The target is head completion protein gp6 of Enterobacteria phage HK97: MAIDVLDVISLSLFKQQIEFEEDDRDELITLYAQAAFDYCMRWCDEPAWKVAADIPAAVKGAVLLVFADMFEHRTAQSEVQLYENAAAERMMFIHRNWRGKAESEEGS

The starting binder is an antibody Fv: VH: QVQLVQSGAEVKKPGASVKVSCKGSGYTFTEHNIHWVRQAPGQRLEWIGEIYVEIDYAKYNQKFKGRVTLTVDISASTAYMELSSLRSEDTAVYYCARRGLNKGSALDIWGQGTLVTVSS VL: DVVMTQSPLSLPVTPGEPASISCRSSQSRNPFGRKKPTNWYLQKPGQSPQLLIYGTSNRFSGVPDRFSGSGSGTDFTLKISRVEAEDVGVYYCMQGDRNSYTFGQGTKVEIK

A model of the two together, with the target as the first chain:
């Protein structure tokens, strides 16, 4: 991975996203933040994004939603998480590289 | 001194738009999300939306979807709320409020409020 | 969406007496295995709201210790151990869940 998630979104904002007072879990929070970022990058599949400044605001918002989902999934009900993931996908939809994805949907 | 200072009172006709400003000072503006909340005369506080200042991303109460836009000018340390297609029931005091760090969803600093009056 | 219901809506008090305000949330479930916290605000006459209590029971900086918050599940309480004249105003409870933020109807506390 060439882009560090913490160059895109601050650790402070990730901690605010999960809305609880838990001490000194920065390494764990960073792990989930990077995982959420990697998920969104693979979902969008846009090779033009090479540095943090290339990432659209809506995609950054989606990273925060996916992060909260992943971080809290280890203790939470799945139905709420499913709706949050769909919202993240809607936010990223116009930024997704759709080349090839339409071909796979058509099948044979 | 940490404070949020809002633009002055506005009188508008139905169908017009209003844009309220909220200037933060005494803190690092990008570290805190800004919420917008309104209060019609004699009514409860009503959440309008939240802007993630750091990433310029806004979330809205679905009641206002399509009529409200939240923006930020980081270089001016100022957040804005624009409400369009105004109706008489939009007459209210509009507040901006800062989300506190390590305080969950709590709003720790509030602006002084901006009265918006919509009258025919 | 969460609905927050306060009781009572009007609370006349005698100075020096205790006061108690209840707030009930329509949602009890915390999808993260934690209690869903409530925040409390005071709006004094002619002023903007000010934070009193966050995270159900934590007093915000500068809030006198006569104010205390408690609760769990869907039921939350703000207590004032000894009401003073400066405590008059409307008290609001609030919860937020990243997607929406909801205030109670308010409880008007006034000196009788």

Residues are numbered sequentially along each chain. Nothing here has been assayed: all structures and effects on binding are a model's predictions.

The site spans target residues V8 to E21, a helix with flanking loops, and helical surfaces that include A57, K60, L64, A68, E72 and M91. Initially, heavy-chain CDR-H2 lies against target S10, L13, K60, G61, L64 and M91. CDR-H1 and CDR-H3 meet target Q16, and heavy-chain R99 forms a salt bridge with target E19. The light chain gathers around target E72. Each variant is built on, and compared with, the best design so far, called the working design.

The heavy-chain S105Y variant's affinity is estimated to be close to that of the starting design. The CDR-H3 serine only grazes target E19, so there is little to lose, and the tyrosine cannot be placed reliably. Serine stays.

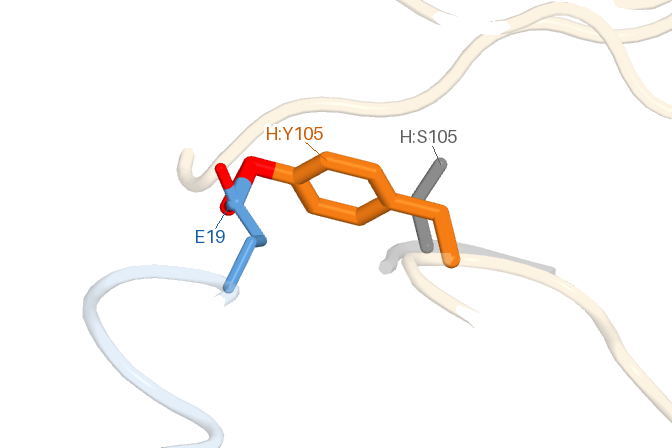
Heavy-chain S105Y near target E19, with the old side chain gray, the new one orange and target residues blue. These views use one predicted model apiece and draw its polar contacts as dashes; the text counts only contacts that most of the models share.

The binder with heavy-chain N33V+E54F is predicted to underperform the working design. Heavy-chain N33 brushes target L13 and Q16, while E54 hydrogen-bonds to the side chain and backbone of target S10. Phenylalanine cannot make those bonds, a plausible cost, but the new pose is uncertain and neither mutation is isolated.

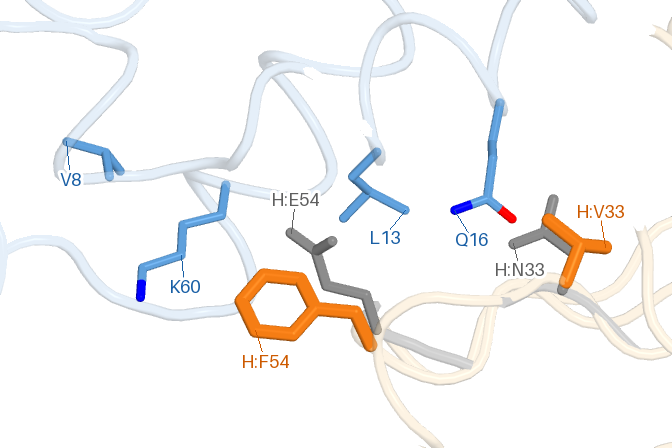
Heavy-chain N33V+E54F with target V8, L13, Q16 and K60, the old binder overlaid on the new pose.

For the heavy-chain E31G variant, predicted affinity rises. This CDR-H1 position hydrogen-bonds to target Q16 through its backbone both before and after, so the contacts do not explain the gain. Glycine may let the loop settle more easily, or remove an unhelpful charge. E31G joins the working design.

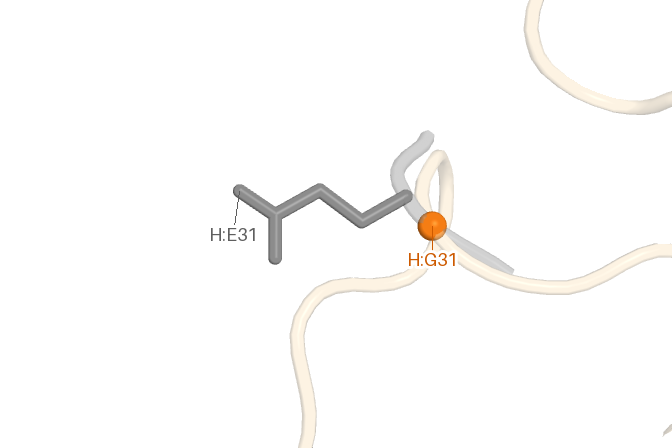
Heavy-chain E31G, with no target residue near enough to draw.

In CDR-H2 and CDR-H3, heavy-chain D56Y+L101N greatly weakens modelled binding. Heavy-chain D56 has only a glancing contact with target A57, whereas L101 rests against target Q16. Neither replacement has a dependable placement. Losing leucine's nonpolar surface could be costly, but so could the added bulk of tyrosine.

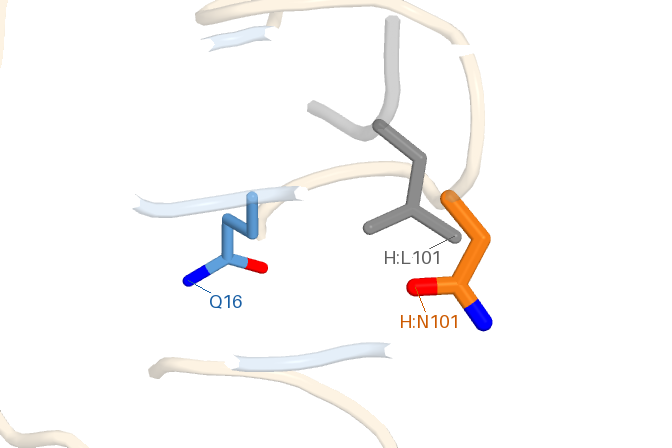
Heavy-chain L101N beside target Q16.

The heavy-chain G31D variant's affinity is estimated to be lower than the working design's. Glycine's backbone bonds to target Q16, while the aspartate's position is unresolved. Both acidic residues now trail glycine, suggesting that negative charge, or simply having a side chain, is unwelcome here.

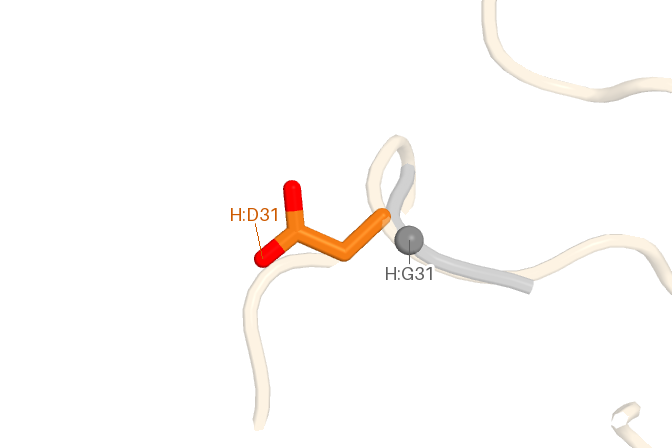
Heavy-chain G31D, with no target residue within drawing range.

The binder with heavy-chain N102Y is predicted to outbind the working design by a wide margin. The CDR-H3 asparagine contacts only target E21, but tyrosine lies across K15, Q16, E19, F20 and E21, where the helix runs into a loop. The pose shifts, and the backbone of heavy-chain G104 gains a hydrogen bond to target E19. Heavy-chain Y52 loses its contact with target L13, and heavy-chain R99 lets go of target Q16. The ring's broad coverage seems to outweigh these losses, and N102Y is carried forward.

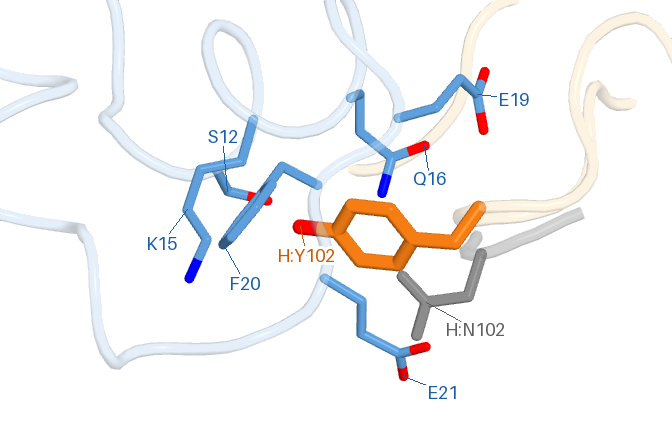
Heavy-chain N102Y among target S12, K15, Q16, E19, F20 and E21.

For the light-chain T38V variant, computed affinity stays level. Neither residue at this CDR-L1 position touches the target consistently. Elsewhere, heavy-chain Y52 regains target L13 and light-chain F32 reaches target L82, without evident benefit. Threonine stays.

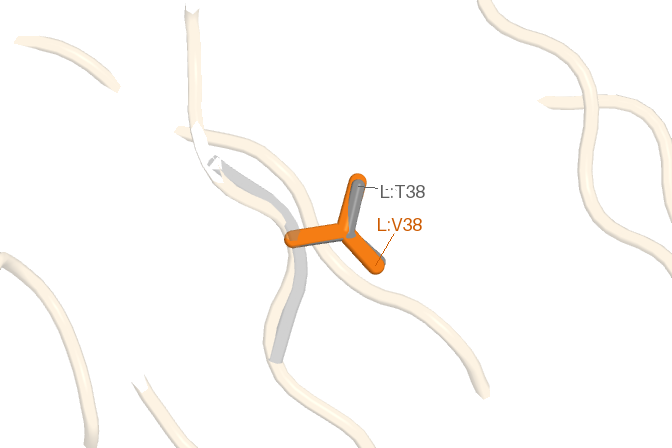
Light-chain T38V, with no target residue close enough to show.

In CDR-H3 and CDR-L3, heavy-chain L101I + light-chain R98Y leaves predicted binding as it is. Isoleucine preserves leucine's contact with target Q16, and tyrosine keeps arginine's contact with target A68 while adding Q17. Further packing appears elsewhere, but heavy-chain R99 loses its salt bridge to target E19. Gains and losses may cancel, and the pair is not kept.

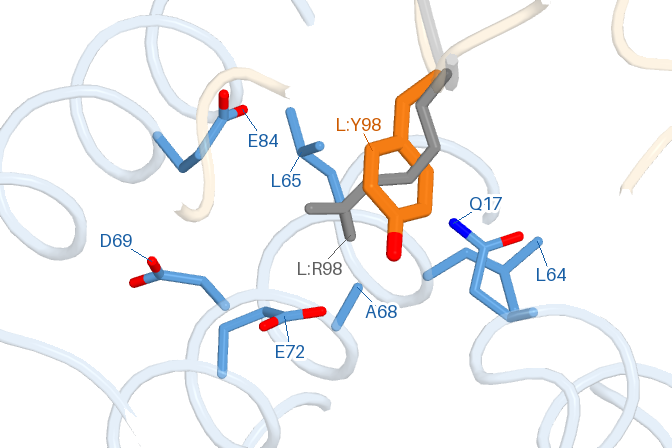
Light-chain R98Y with target residues including Q17, A68 and E72.

The heavy-chain S105Y + light-chain R34I variant's affinity is estimated to be near the working design's. Isoleucine still touches target E72 but gives up arginine's salt bridge to it and hydrogen bond to target T75. The tyrosine skims target Q17 and E19. Either those polar bonds are worth little or contacts gained elsewhere compensate. Neither mutation is retained.

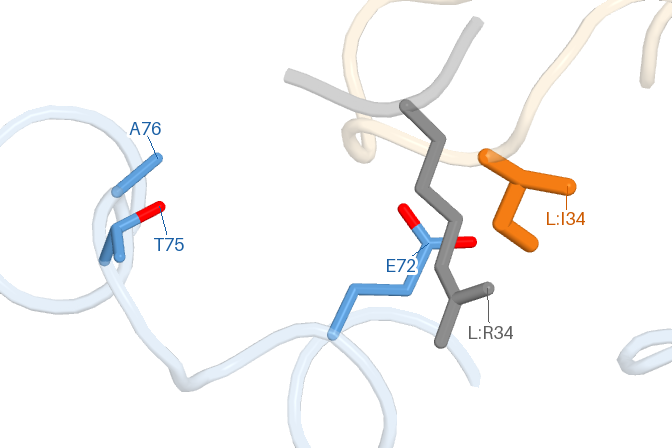
Light-chain R34I with target E72, T75 and A76.

The binder with heavy-chain S105Y alone, now alongside G31 and Y102, is predicted to match the working design. Serine has no lasting target contact in this setting, whereas tyrosine leans on target E19, and heavy-chain R99 recovers its bond to the backbone of target Q16. Extra contacts need not improve a design, and serine again stays.

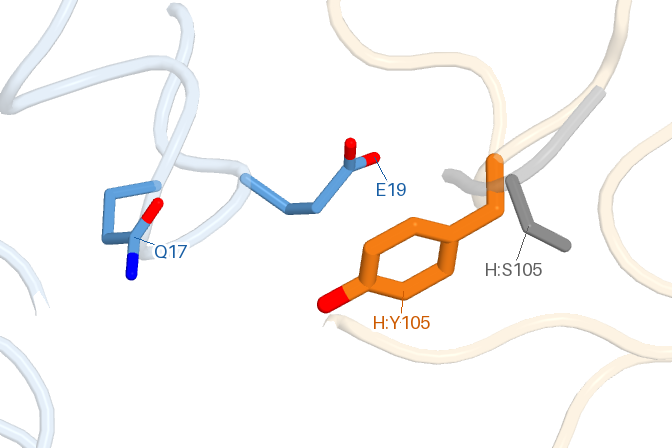
Heavy-chain S105Y beside target Q17 and E19.

For the heavy-chain G104F + light-chain P31L variant, modelled affinity falls steeply. The glycine's backbone hydrogen-bonds to target E19, while the proline makes no regular contact. Neither new residue can be located with confidence. A large ring replacing glycine could distort CDR-H3 where it approaches the target, though this pair alone cannot establish that.

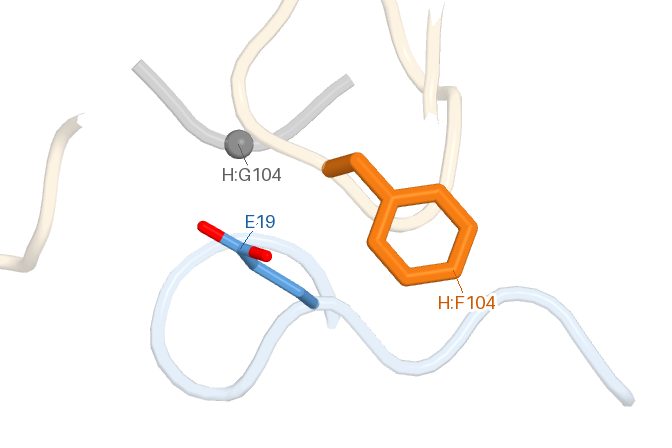
Heavy-chain G104F near target E19.

In CDR-H2 and CDR-H3, heavy-chain Y52L+S105Y slightly strengthens predicted binding. Leucine only just reaches target L64, which the old ring sat against, and the new tyrosine meets target E19. Heavy-chain I55 gains contact with target L13. Since S105Y alone is neutral on the same background, the smaller residue at heavy-chain 52 probably contributes, alone or through the pairing. Both mutations enter the working design.

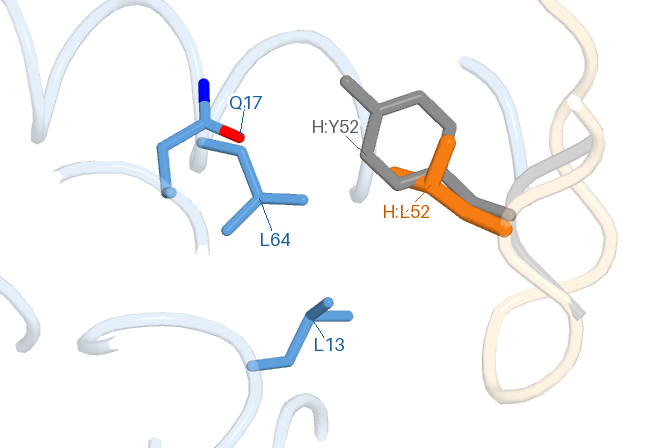
Heavy-chain Y52L with target L13, Q17 and L64.

The light-chain P31L variant's affinity is estimated to be about that of the working design. Neither residue engages the target steadily, and the salt bridge to target E72 passes from light-chain R98 to light-chain R34. The mutation is dropped, but its neutrality points to heavy-chain G104F as the likelier cause of the earlier steep fall.

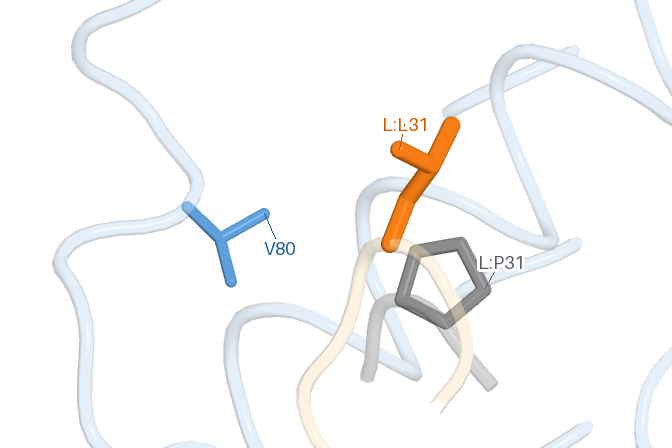
Light-chain P31L near target V80.

The binder with heavy-chain Y57L+L101H is predicted to underperform the working design severely. The tyrosine covers target A58, G61 and M91, a patch that leucine hardly reaches. Histidine loses the contact of heavy-chain L101 with target Q16 and merely brushes target S12. The pose shifts, and despite some new contacts, heavy-chain R99 loses its bonds to target Q16 and E19. Either mutation could be responsible.

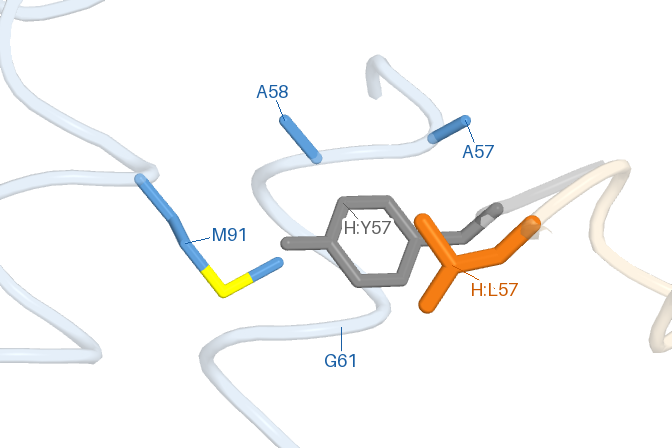
Heavy-chain Y57L with target A57, A58, G61 and M91.

For the heavy-chain G31S+I55Q variant, computed affinity drops sharply. The glycine lightly touches target Q16, and the isoleucine nestles against target L13 and K60. The new arrangement is uncertain. Polar glutamine may suit those hydrocarbon surfaces poorly, and serine may restrict CDR-H1, but the effects cannot be separated.

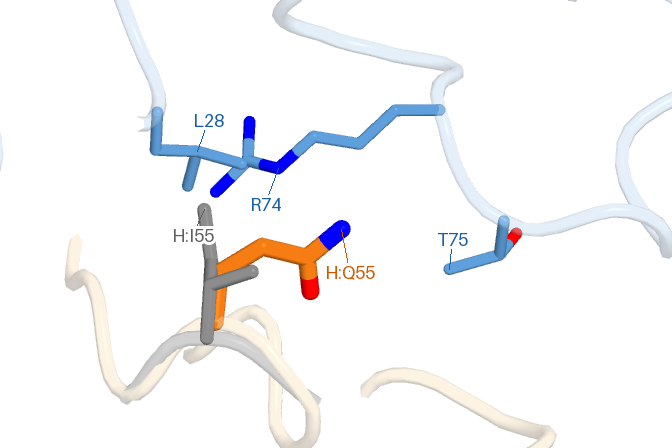
Heavy-chain I55Q with target L28, R74 and T75, the old binder overlaid on the new pose.

In CDR-H2 and CDR-L1, heavy-chain L52V + light-chain F32N strengthens modelled binding a little. Valine trades a faint contact with target L64 for packing against L13, which heavy-chain I55 relinquishes. Phenylalanine lies against target E72 and H73, whereas asparagine hydrogen-bonds to E72, a natural pairing of amide and carboxylate. Light-chain R34 also gains a bond to the backbone of target I18. Both mutations are kept, with the credit unassigned.

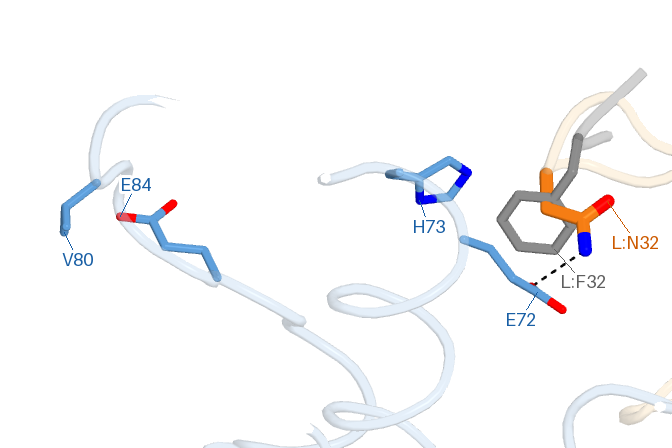
Light-chain F32N with target E72, H73, V80 and E84.

The light-chain N32R+R34Y variant's affinity is estimated to be slightly lower than the working design's. The new arginine reaches target V80 and Y83 and forms a salt bridge with E84, while tyrosine only grazes target E72. The old residues' hydrogen bonds to target E72 and I18 disappear, as does that of heavy-chain R99 to target Q16. New salt bridges apparently fail to repay these losses.

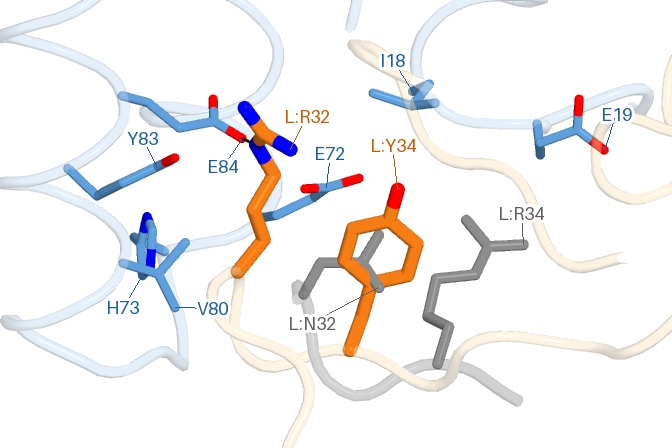
Light-chain N32R+R34Y with target residues including I18, E72, V80, Y83 and E84.

The binder with heavy-chain Y102G is predicted to underperform the working design. The ring's spread over target K15, Q16 and E19 to E21 shrinks to a marginal contact with E21. Heavy-chain R99 and G104 also lose their bonds to target E19, although other residues gain some. This supports the idea that the tyrosine both covers the target and positions its loop, and it stays.

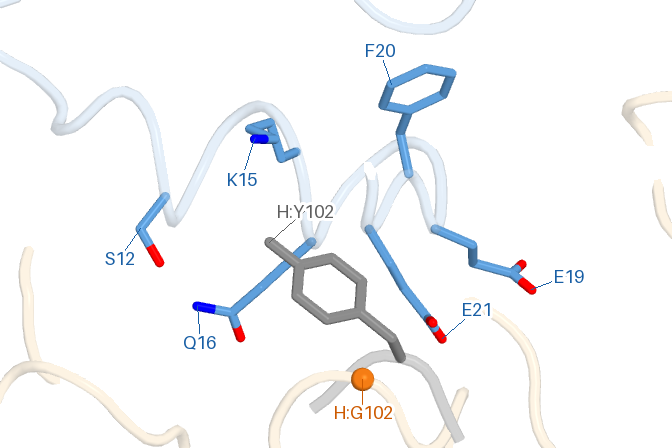
Heavy-chain Y102G among target S12, K15, Q16, E19, F20 and E21.

The best design overall carries heavy-chain E31G+Y52V+N102Y+S105Y and light-chain F32N: VH: QVQLVQSGAEVKKPGASVKVSCKGSGYTFTGHNIHWVRQAPGQRLEWIGEIVVEIDYAKYNQKFKGRVTLTVDISASTAYMELSSLRSEDTAVYYCARRGLYKGYALDIWGQGTLVTVSS VL: DVVMTQSPLSLPVTPGEPASISCRSSQSRNPNGRKKPTNWYLQKPGQSPQLLIYGTSNRFSGVPDRFSGSGSGTDFTLKISRVEAEDVGVYYCMQGDRNSYTFGQGTKVEIK

It is predicted to bind far better than the starting design, with moderate confidence in the modelled interface.

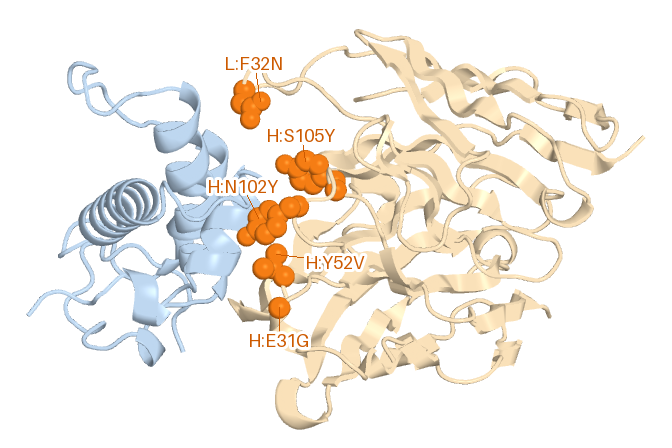
The whole final complex, with the target pale blue, the binder pale orange and side chains that differ from the start as orange spheres.

Against this target, the predictions chiefly favor a CDR-H3 that covers target K15 to E21. Tyrosine at heavy-chain 102 has the clearest support, outdoing both asparagine and glycine. Around it, the favored heavy chain has an aliphatic residue at 101 against target Q16, with R99 and G104 bonding to target E19. In CDR-H1, glycine is preferred to an acidic residue at 31.

The remaining preferences rest on paired mutations and are less certain. On the heavy chain they are a compact aliphatic residue at 52 by target L13, a hydrogen-bonding glutamate at 54 for target S10, isoleucine at 55 against target K60, and an aromatic ring at 57 over target A58 and M91. The light chain appears more tolerant, with N32 and R98 offering polar partners to target E72.

The predictions argue against bulk at heavy-chain 104, polar replacements at heavy-chain 55 and 101, and trimming the rings at heavy-chain 57 and 102. They also give no reason to trade existing hydrogen bonds for salt bridges at the edge of the site.